Editing a nanobody against a DUF3168 domain-containing protein

The surface this nanobody covers on its target, a DUF3168 domain-containing protein from Erysipelothrix, centers on a helix near the N-terminus and a neighboring loop. The helix presents nonpolar side chains beside acidic ones, while the loop offers a histidine, a phenylalanine, an asparagine and an arginine in a row.

Target sequence: MIEPLIVEHLSDKLSVFVGLEHPDKKQDSYVVFEKTGSTRSNHLIGSMFAFQSYANSKFEASVLNQKVIDAILSLEHFNRVVSVKLNSDYDFTDTETKRYRYQAVFLIKHY

Starting nanobody: EVQLQESGGGLVQAGGSLRLSCAASGRTTNFYTMGWFRQAPGKEREFVAEILWSLGYTYYADSVKGRFTISRDNAKNTVYLQMNSLKPEDTAVYYCAAAGRLGGYKSYWGQGTQVTVSS

This is the structural model for those sequences.
């Protein structure tokens, strides 16, 4: 699974909490992500990930989202990563937490 | 500049074992990943195994799971590949690969070491 590499990479590039689950403690800004689907062909995996950038304002969530996009695109330098494509990104206010949130959806092909 | 030096390749009978080593020298210590790829004659280079340097998580190609083990020695900037239950289809040149943070993320490759598995 590629999620640990993604967590380490984003954590190195960003100064906020990054994880697969929401942080236990209140954070002003943070990133969570989840795999929304995958395919496998021979020894290659195509993984679809949704990255969710939370912040205290719409503008701050959009800035964080752009930092996430730049960091995820740079995953192509890793030996196990074959390609990275941004599928879409958009304002996605979280009605459950009532916090500003942007979502970026990526297709990552990897071993 | 970083240099990767593989060692431990050789000729072995099917069912046998070999241990590969890859030592990093030069500018060191700031790797994200180290791992192994292999290339058999007439085939494309394929992924074998990888270790995330900081956290120690390991990943394997399906064809080697349960037979190969990747490990590291942080103090020596060295990664190892223990290859057990070797098969003729494991015959290839094995390349050490690393990904670092310097200069906007750069990949490094060794020169390769030959592994030959006879039946």
């Amino acid at each position: 699974m590629i999620e640990p590499l993604i967590v380490e990479h984003l954590s190195d590039k960003l100064s906020v909490f990054v994880g697969l689950e929401h942080p236990d403690k209140k954070q002003d800004s943070y990133v969570v992500f989840e795999k929304t689907g995958s395919t496998r062909s021979n020894h290659l995996i195509g993984s679809m990930f949704a990255f969710q950038s939370y912040a205290n304002s719409k503008f701050e969530a959009s800035v964080l989202n752009q930092k996430v996009i730049d960091a995820i695109l740079s995953l192509e330098h890793f030996n196990r990563v074959v390609s990275v494509k941004l599928n879409s990104d958009y304002d996605f206010t979280d009605t459950e937490t009532k916090r500003y949130r942007y979502q970026a959806v990526f297709l990552i092909k990897h071993y | 500049e970083v240099q990767l030096q593989e060692s431990g390749g050789g000729l072995v009978q099917a069912g046998g074992s070999l241990r590969l080593s890859c030592a990093a020298s030069g500018r060191t210590t700031n790797f994200y990943t180290m791992g192994w790829f292999r290339q058999a004659p007439g085939k494309e280079r394929e992924f074998v195994a990888e270790i995330l340097w900081s956290l120690g998580y390991t990943y394997y190609a399906d064809s080697v799971k349960g037979r190969f083990t990747i490990s590291r020695d942080n103090a020596k900037n060295t990664v190892y590949l223990q290859m057990n239950s070797l098969k003729p289809e494991d015959t290839a040149v094995y390349y050490c690969a690393a990904a670092g943070r310097l200069g906007g993320y750069k990949s490094y490759w060794g020169q390769g070491t030959q592994v030959t598995v006879s039946s």

All structures here are computed models of the two proteins together, and every outcome is a prediction drawn from them, not a measurement. Residues are numbered sequentially along each chain, not by an antibody scheme. Each variant edits the running best binder, which at first is the starting nanobody.

1. Tyr57→His and Tyr59→Gln change two CDR2 residues, the first resting on target Pro4 and the second on target Met1 and Arg80. Predicted affinity is about the same, and the edits are not kept. His57 still meets Pro4, while Gln59 hydrogen-bonds to Arg80 and the Met1 backbone. Binder Glu46 and Trp109 also pick up target His43 and Asn79, respectively. The new contacts may simply offset lost aromatic packing.

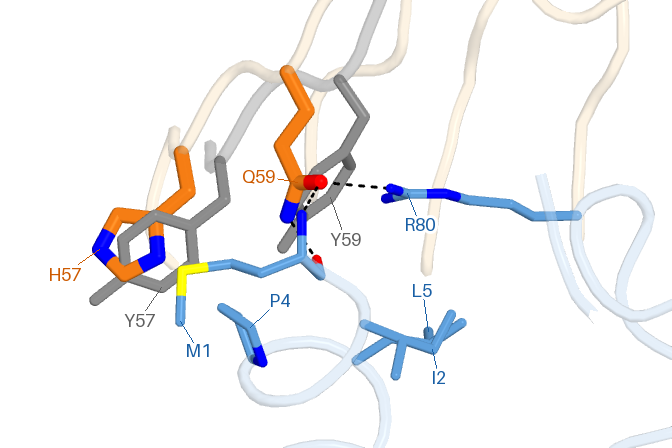
Tyr57→His and Tyr59→Gln, with old side chains in gray, new ones in orange, and target residues including Met1, Pro4 and Arg80 in blue. Here and below, any dashes link polar atoms that lie close in one sampled model; the text counts only contacts that most of the models share.

2. Tyr105→Phe removes the hydroxyl from a CDR3 residue that lies against target His9, Lys13 and His77 and hydrogen-bonds to Lys13. The predicted effect is neutral, so tyrosine stays. Phe105 loses Lys13 but touches His9, His77 and Phe78, suggesting that the hydrogen bond is dispensable.

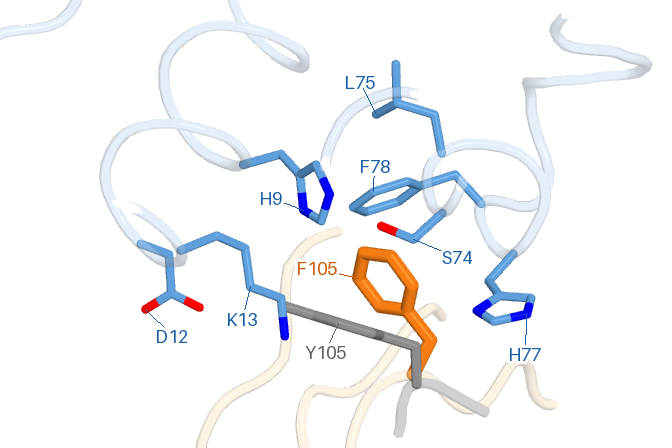
Tyr105→Phe among target His9, Lys13, His77 and Phe78.

3. Ser107→Asp places a charge where a CDR3 serine hydrogen-bonds to the backbone of target His77. This is expected to reduce affinity and is set aside. The variant has no reliable modeled placement, so its contacts are unknown. A carboxylate may be poorly suited to a site so near the target's backbone.

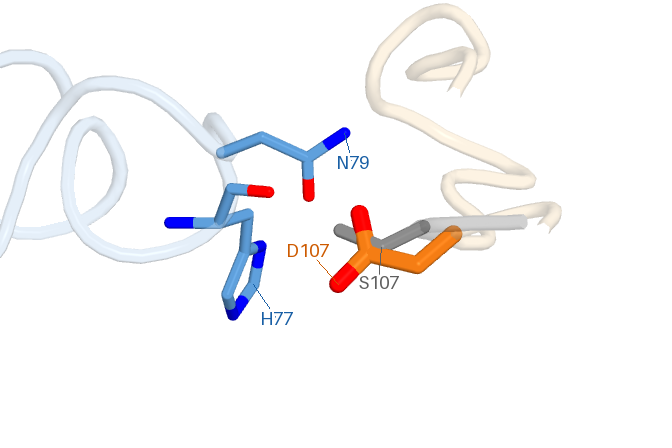
Ser107→Asp beside target His77 and Asn79.

4. Glu50→Tyr replaces the CDR2 glutamate that lies against target Arg80 and forms a salt bridge with it. The edit is computed to be unfavorable, and Glu50 remains. How the variant would sit is uncertain, but losing the charge pair and adding a bulky ring are both plausible costs.

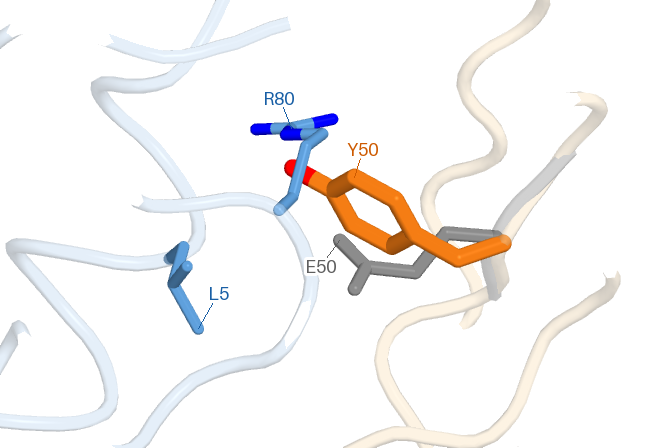
Glu50→Tyr, overlaid on the earlier design's pose, with target Leu5 and Arg80.

5. Leu52→Phe enlarges a CDR2 side chain nestled against Pro4 and Leu5 of the target helix. The predicted effect is negative, so leucine is retained. No dependable arrangement of the complex emerges; a rigid ring may fit this nonpolar patch less well than leucine does.

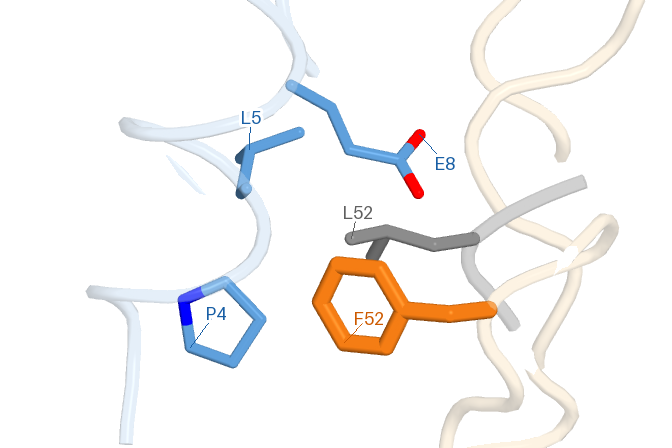
Leu52→Phe near target Pro4, Leu5 and Glu8.

6. Ala98→Thr and Ser107→His come together in CDR3, where the alanine grazes target Asn79 and the serine bonds to the backbone of target His77. The pair is expected to reduce affinity and is dropped. The modeled complex is too uncertain to show new contacts. Both edits add bulk near the target loop, and neither can be blamed separately.

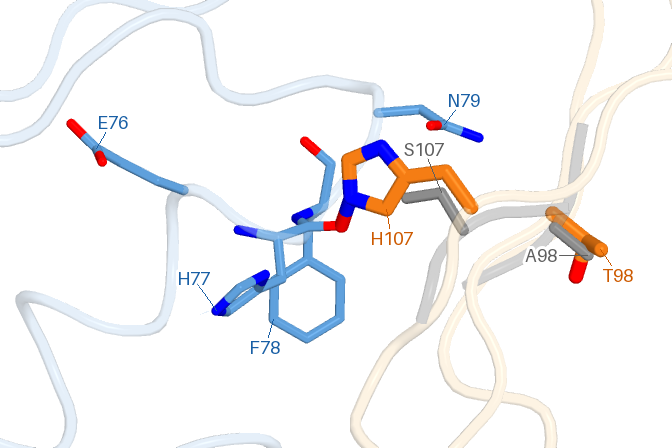
Ala98→Thr and Ser107→His alongside target His77, Phe78 and Asn79.

7. Glu50→Gln neutralizes the partner of target Arg80, while Ala97→Gln lengthens a CDR3 residue that touches target Asn79. Together they are computed to be unfavorable, and neither is kept. Without a trustworthy binding geometry, the cause could be lost charge, crowding or both.

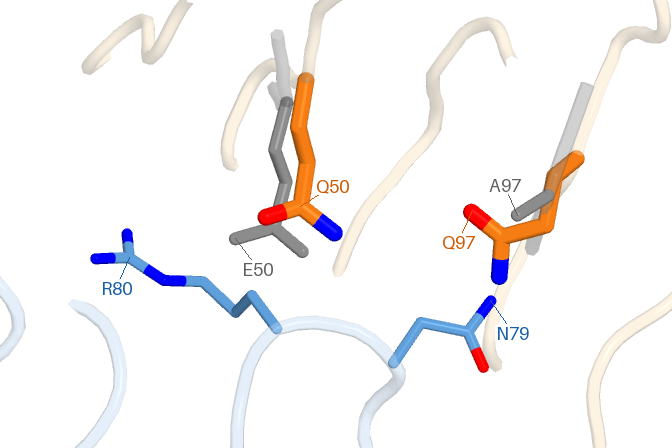
Glu50→Gln and Ala97→Gln with target Asn79 and Arg80.

8. Glu50→Gln now appears alone, putting an amide in place of the carboxylate paired with target Arg80. Its predicted effect is negative, leaving the running best unchanged. The binder's placement is again unresolved. Because glutamine is nearly the same size as glutamate, the result points to the charge itself as important.

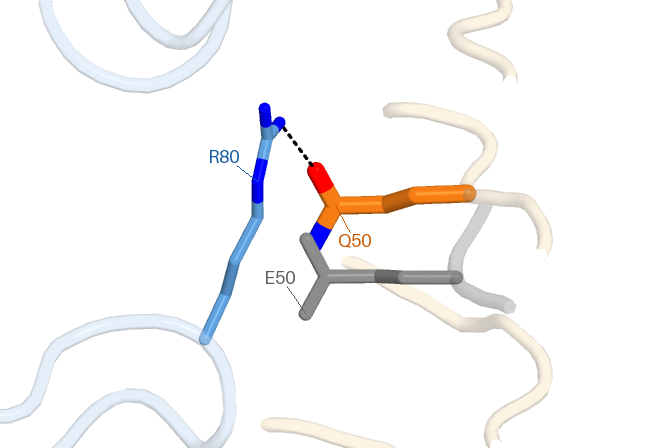
Glu50→Gln next to target Arg80.

9. Glu50→Trp exchanges the same salt-bridging residue for a large aromatic one. The variant is expected to reduce affinity and is discarded. It yields no convincing model of the complex. Tryptophan can stack against arginine, but that possibility apparently does not replace an acid opposite target Arg80.

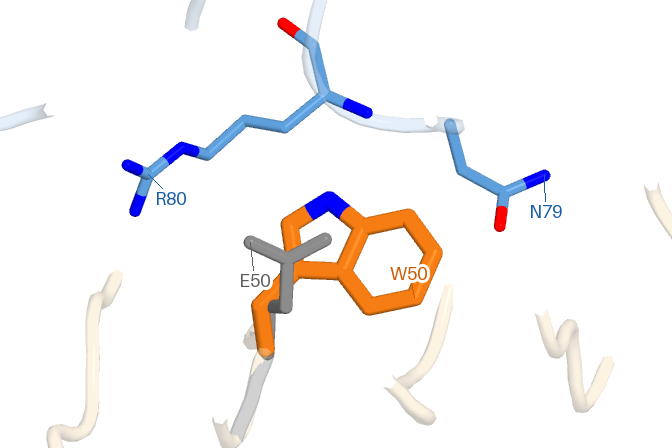
Glu50→Trp, superimposed on the earlier design's pose, with target Asn79 and Arg80.

10. Ala99→Asn and Gly104→Asn add two amides to CDR3, where the alanine touches target Phe78 and the glycine has no consistent partner. The predicted effect is strongly positive, and this variant becomes the running best. Asn99 keeps the Phe78 contact and hydrogen-bonds to the target backbone at His77 and Asn79, as well as to the Asn79 side chain. Asn104 rests against His77 and hydrogen-bonds to it. Nearby, the binder's Ala98 backbone bonds to target Asn79, Tyr32 gains target His9, and Tyr105 gains target Phe78, while Ser107 trades its His77 bond for one to Asn79. Amides both donate and accept hydrogen bonds, which probably suits this loop's exposed polar groups, though neither edit can take the credit alone.

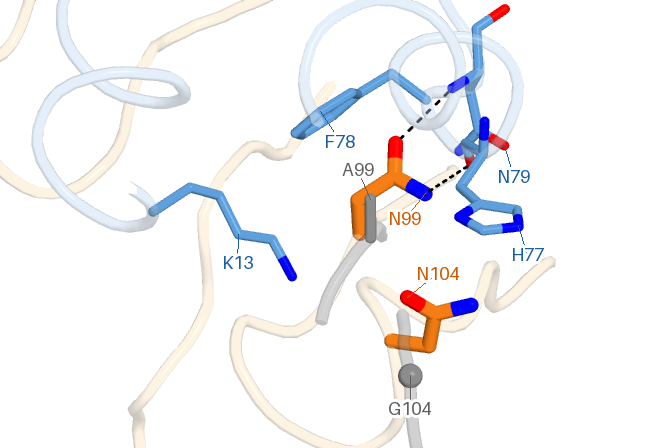
Ala99→Asn and Gly104→Asn with target Lys13, His77, Phe78 and Asn79.

11. Ser107→Glu alters the serine now hydrogen-bonded to target Asn79. The change is computed to be unfavorable, so serine stays. Glu107 touches Asn79 without that bond, binder Asn99 loses its bond to the Asn79 side chain, and binder Tyr32 loses target His9. The longer, charged residue seems to disturb the surrounding polar network.

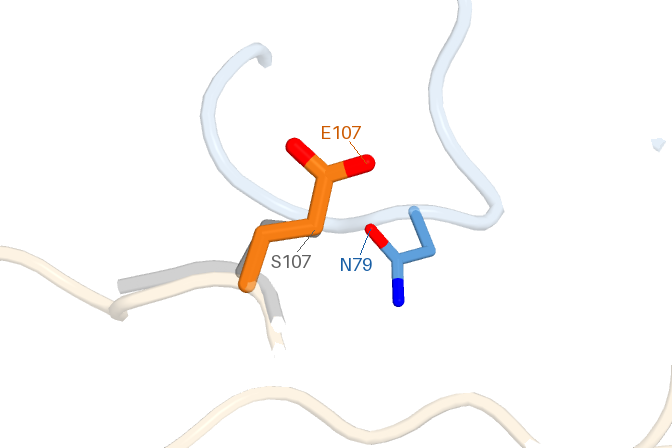
Ser107→Glu beside target Asn79.

12. Tyr32→Phe removes a hydroxyl in CDR1. The tyrosine contacts target Glu8, His9 and Phe78, with hydrogen bonds to Asp12 and the backbone of Glu8 and His9. The edit is expected to enhance affinity and joins the running best. Phe32 gives up those bonds, keeps the packing and adds target Leu5. Burying a hydroxyl means stripping away its water, and here the bonds may not repay that cost.

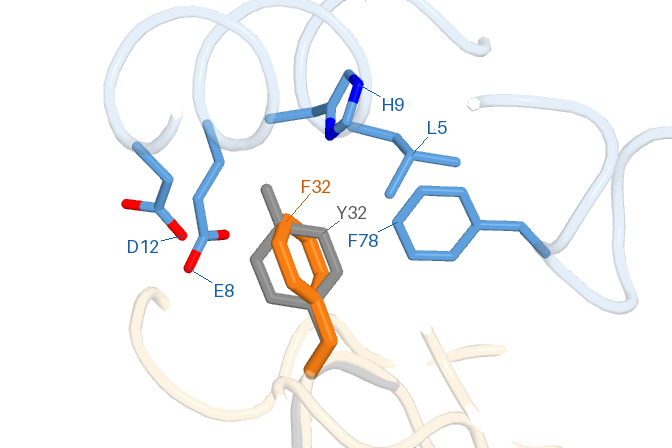
Tyr32→Phe among target Leu5, Glu8, His9, Asp12 and Phe78.

13. Leu52→Phe is applied to the updated running best, in which leucine still sits on target Pro4 and Leu5. The predicted effect is negative, and the edit is left behind. Phe52 reaches both residues, but binder Phe32 loses its contact with Leu5. The larger side chain may alter the fit against the helix without adding anything useful.

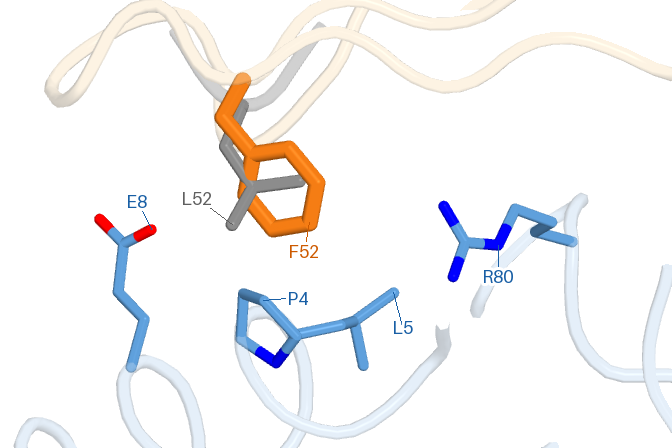
Leu52→Phe with target Pro4, Leu5, Glu8 and Arg80.

14. Tyr105→Ser removes a ring that now spans target His9, Lys13, His77 and Phe78, with a hydrogen bond to His9. Affinity is expected to remain about the same, and Tyr105 is retained. Ser105 touches only Phe78, and binder Asn99 loses some packing against target Asn79. The contacts do not explain why so much can be lost at so little cost.

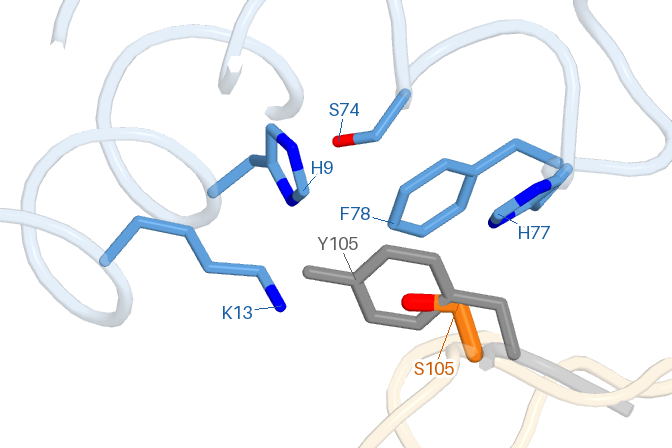
Tyr105→Ser near target His9, Lys13, His77 and Phe78.

15. Glu50→Lys reverses the charge on the binder's side of the salt bridge to target Arg80. It is computed to be highly unfavorable and is not adopted. Although no reliable geometry is available, replacing an attraction with repulsion between positive charges is a likely explanation.

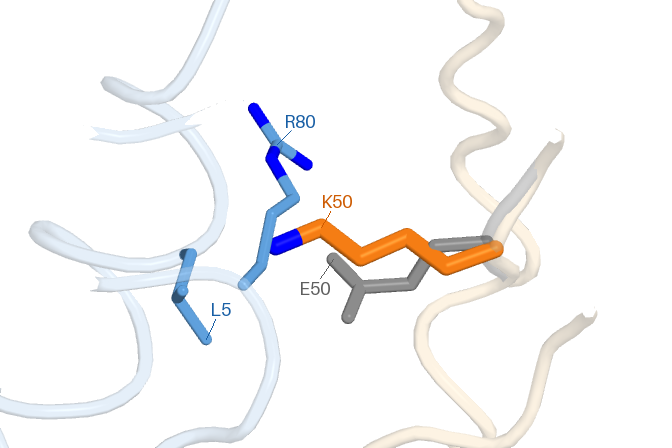
Glu50→Lys, overlaid on the earlier design's pose, with target Leu5 and Arg80.

16. Leu52→Trp puts a double ring where leucine meets target Pro4 and Leu5. This is expected to reduce affinity sharply, so Leu52 stays. Trp52 keeps both contacts and extends to target Glu8. As with phenylalanine, the likely problem is bulk in a space suited to leucine; touching more residues need not mean fitting better.

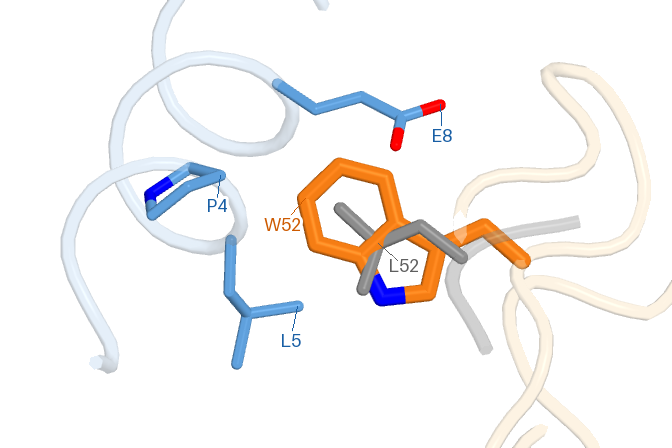
Leu52→Trp against target Pro4, Leu5 and Glu8.

17. Ser54→Arg gives a long, positive side chain to a CDR2 position that only brushes target Glu8. The predicted effect is positive, making this the running best. Arg54 forms salt bridges with target Glu8 and Asp12, which lie one helical turn apart and also pair with binder Arg101. Arginine probably supplies the reach and charge that serine lacks.

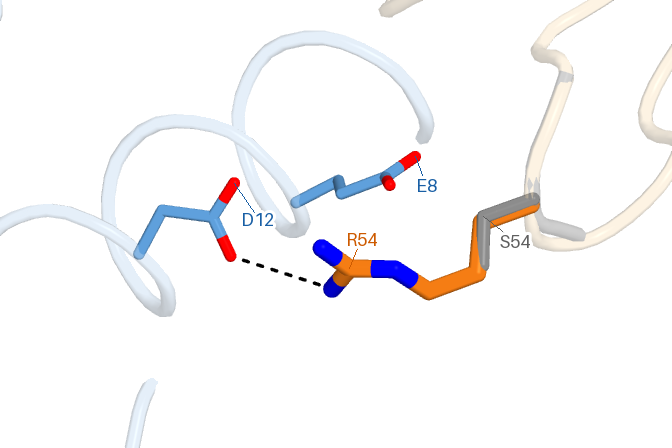
Ser54→Arg with target Glu8 and Asp12.

18. Asn104→Asp turns an amide into an acid at a position that touches and hydrogen-bonds to target His77. The computed effect is neutral, and asparagine is kept. Asp104 preserves both interactions, suggesting that either short polar side chain can serve.

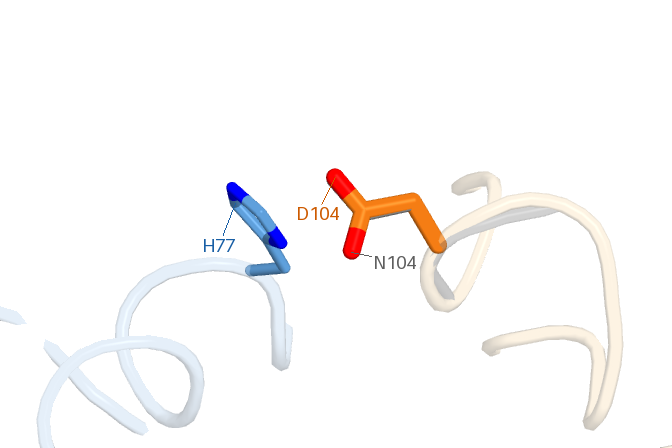
Asn104→Asp beside target His77.

The overall best design is variant 17, which carries Tyr32→Phe, Ser54→Arg, Ala99→Asn and Gly104→Asn. It is predicted to bind far better than the starting nanobody, though confidence in its modeled interface is only moderate.

Final nanobody: EVQLQESGGGLVQAGGSLRLSCAASGRTTNFFTMGWFRQAPGKEREFVAEILWRLGYTYYADSVKGRFTISRDNAKNTVYLQMNSLKPEDTAVYYCAANGRLGNYKSYWGQGTQVTVSS

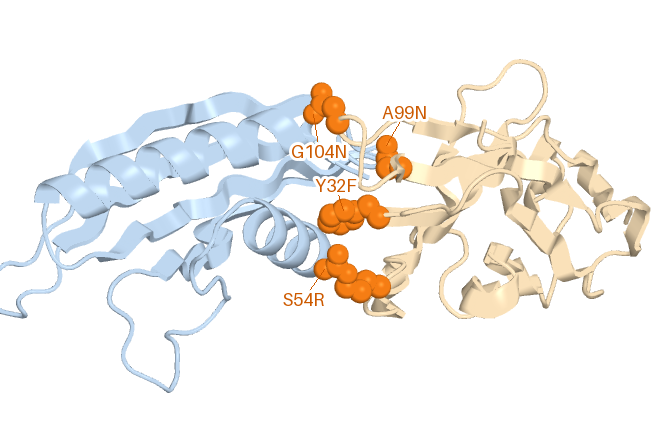
The whole final complex, with the target in pale blue, the binder in pale orange, and side chains that differ from the start as orange spheres.

Along the target helix, the predictions favor nonpolar packing flanked by positive charge. Binder position 32 does better with phenylalanine than tyrosine against target Glu8, His9 and Phe78. Position 52 prefers leucine to larger aromatics over target Pro4 and Leu5. Arginine at 54 is favored, joining binder Arg101 opposite target Glu8 and Asp12.

At the target loop, the predictions favor glutamate at binder position 50 facing Arg80, and asparagines at 99 and 104 together, hydrogen-bonding along the stretch from His77 to Asn79. Aspartate serves about equally at 104, and serine fares best of the residues tried at 107. Binder position 105, and positions 57 and 59 edited as a pair, tolerate the substitutions tried despite their contacts. The modeled results argue against neutral or positive replacements for Glu50, aromatic bulk at 52, and acidic side chains at 107.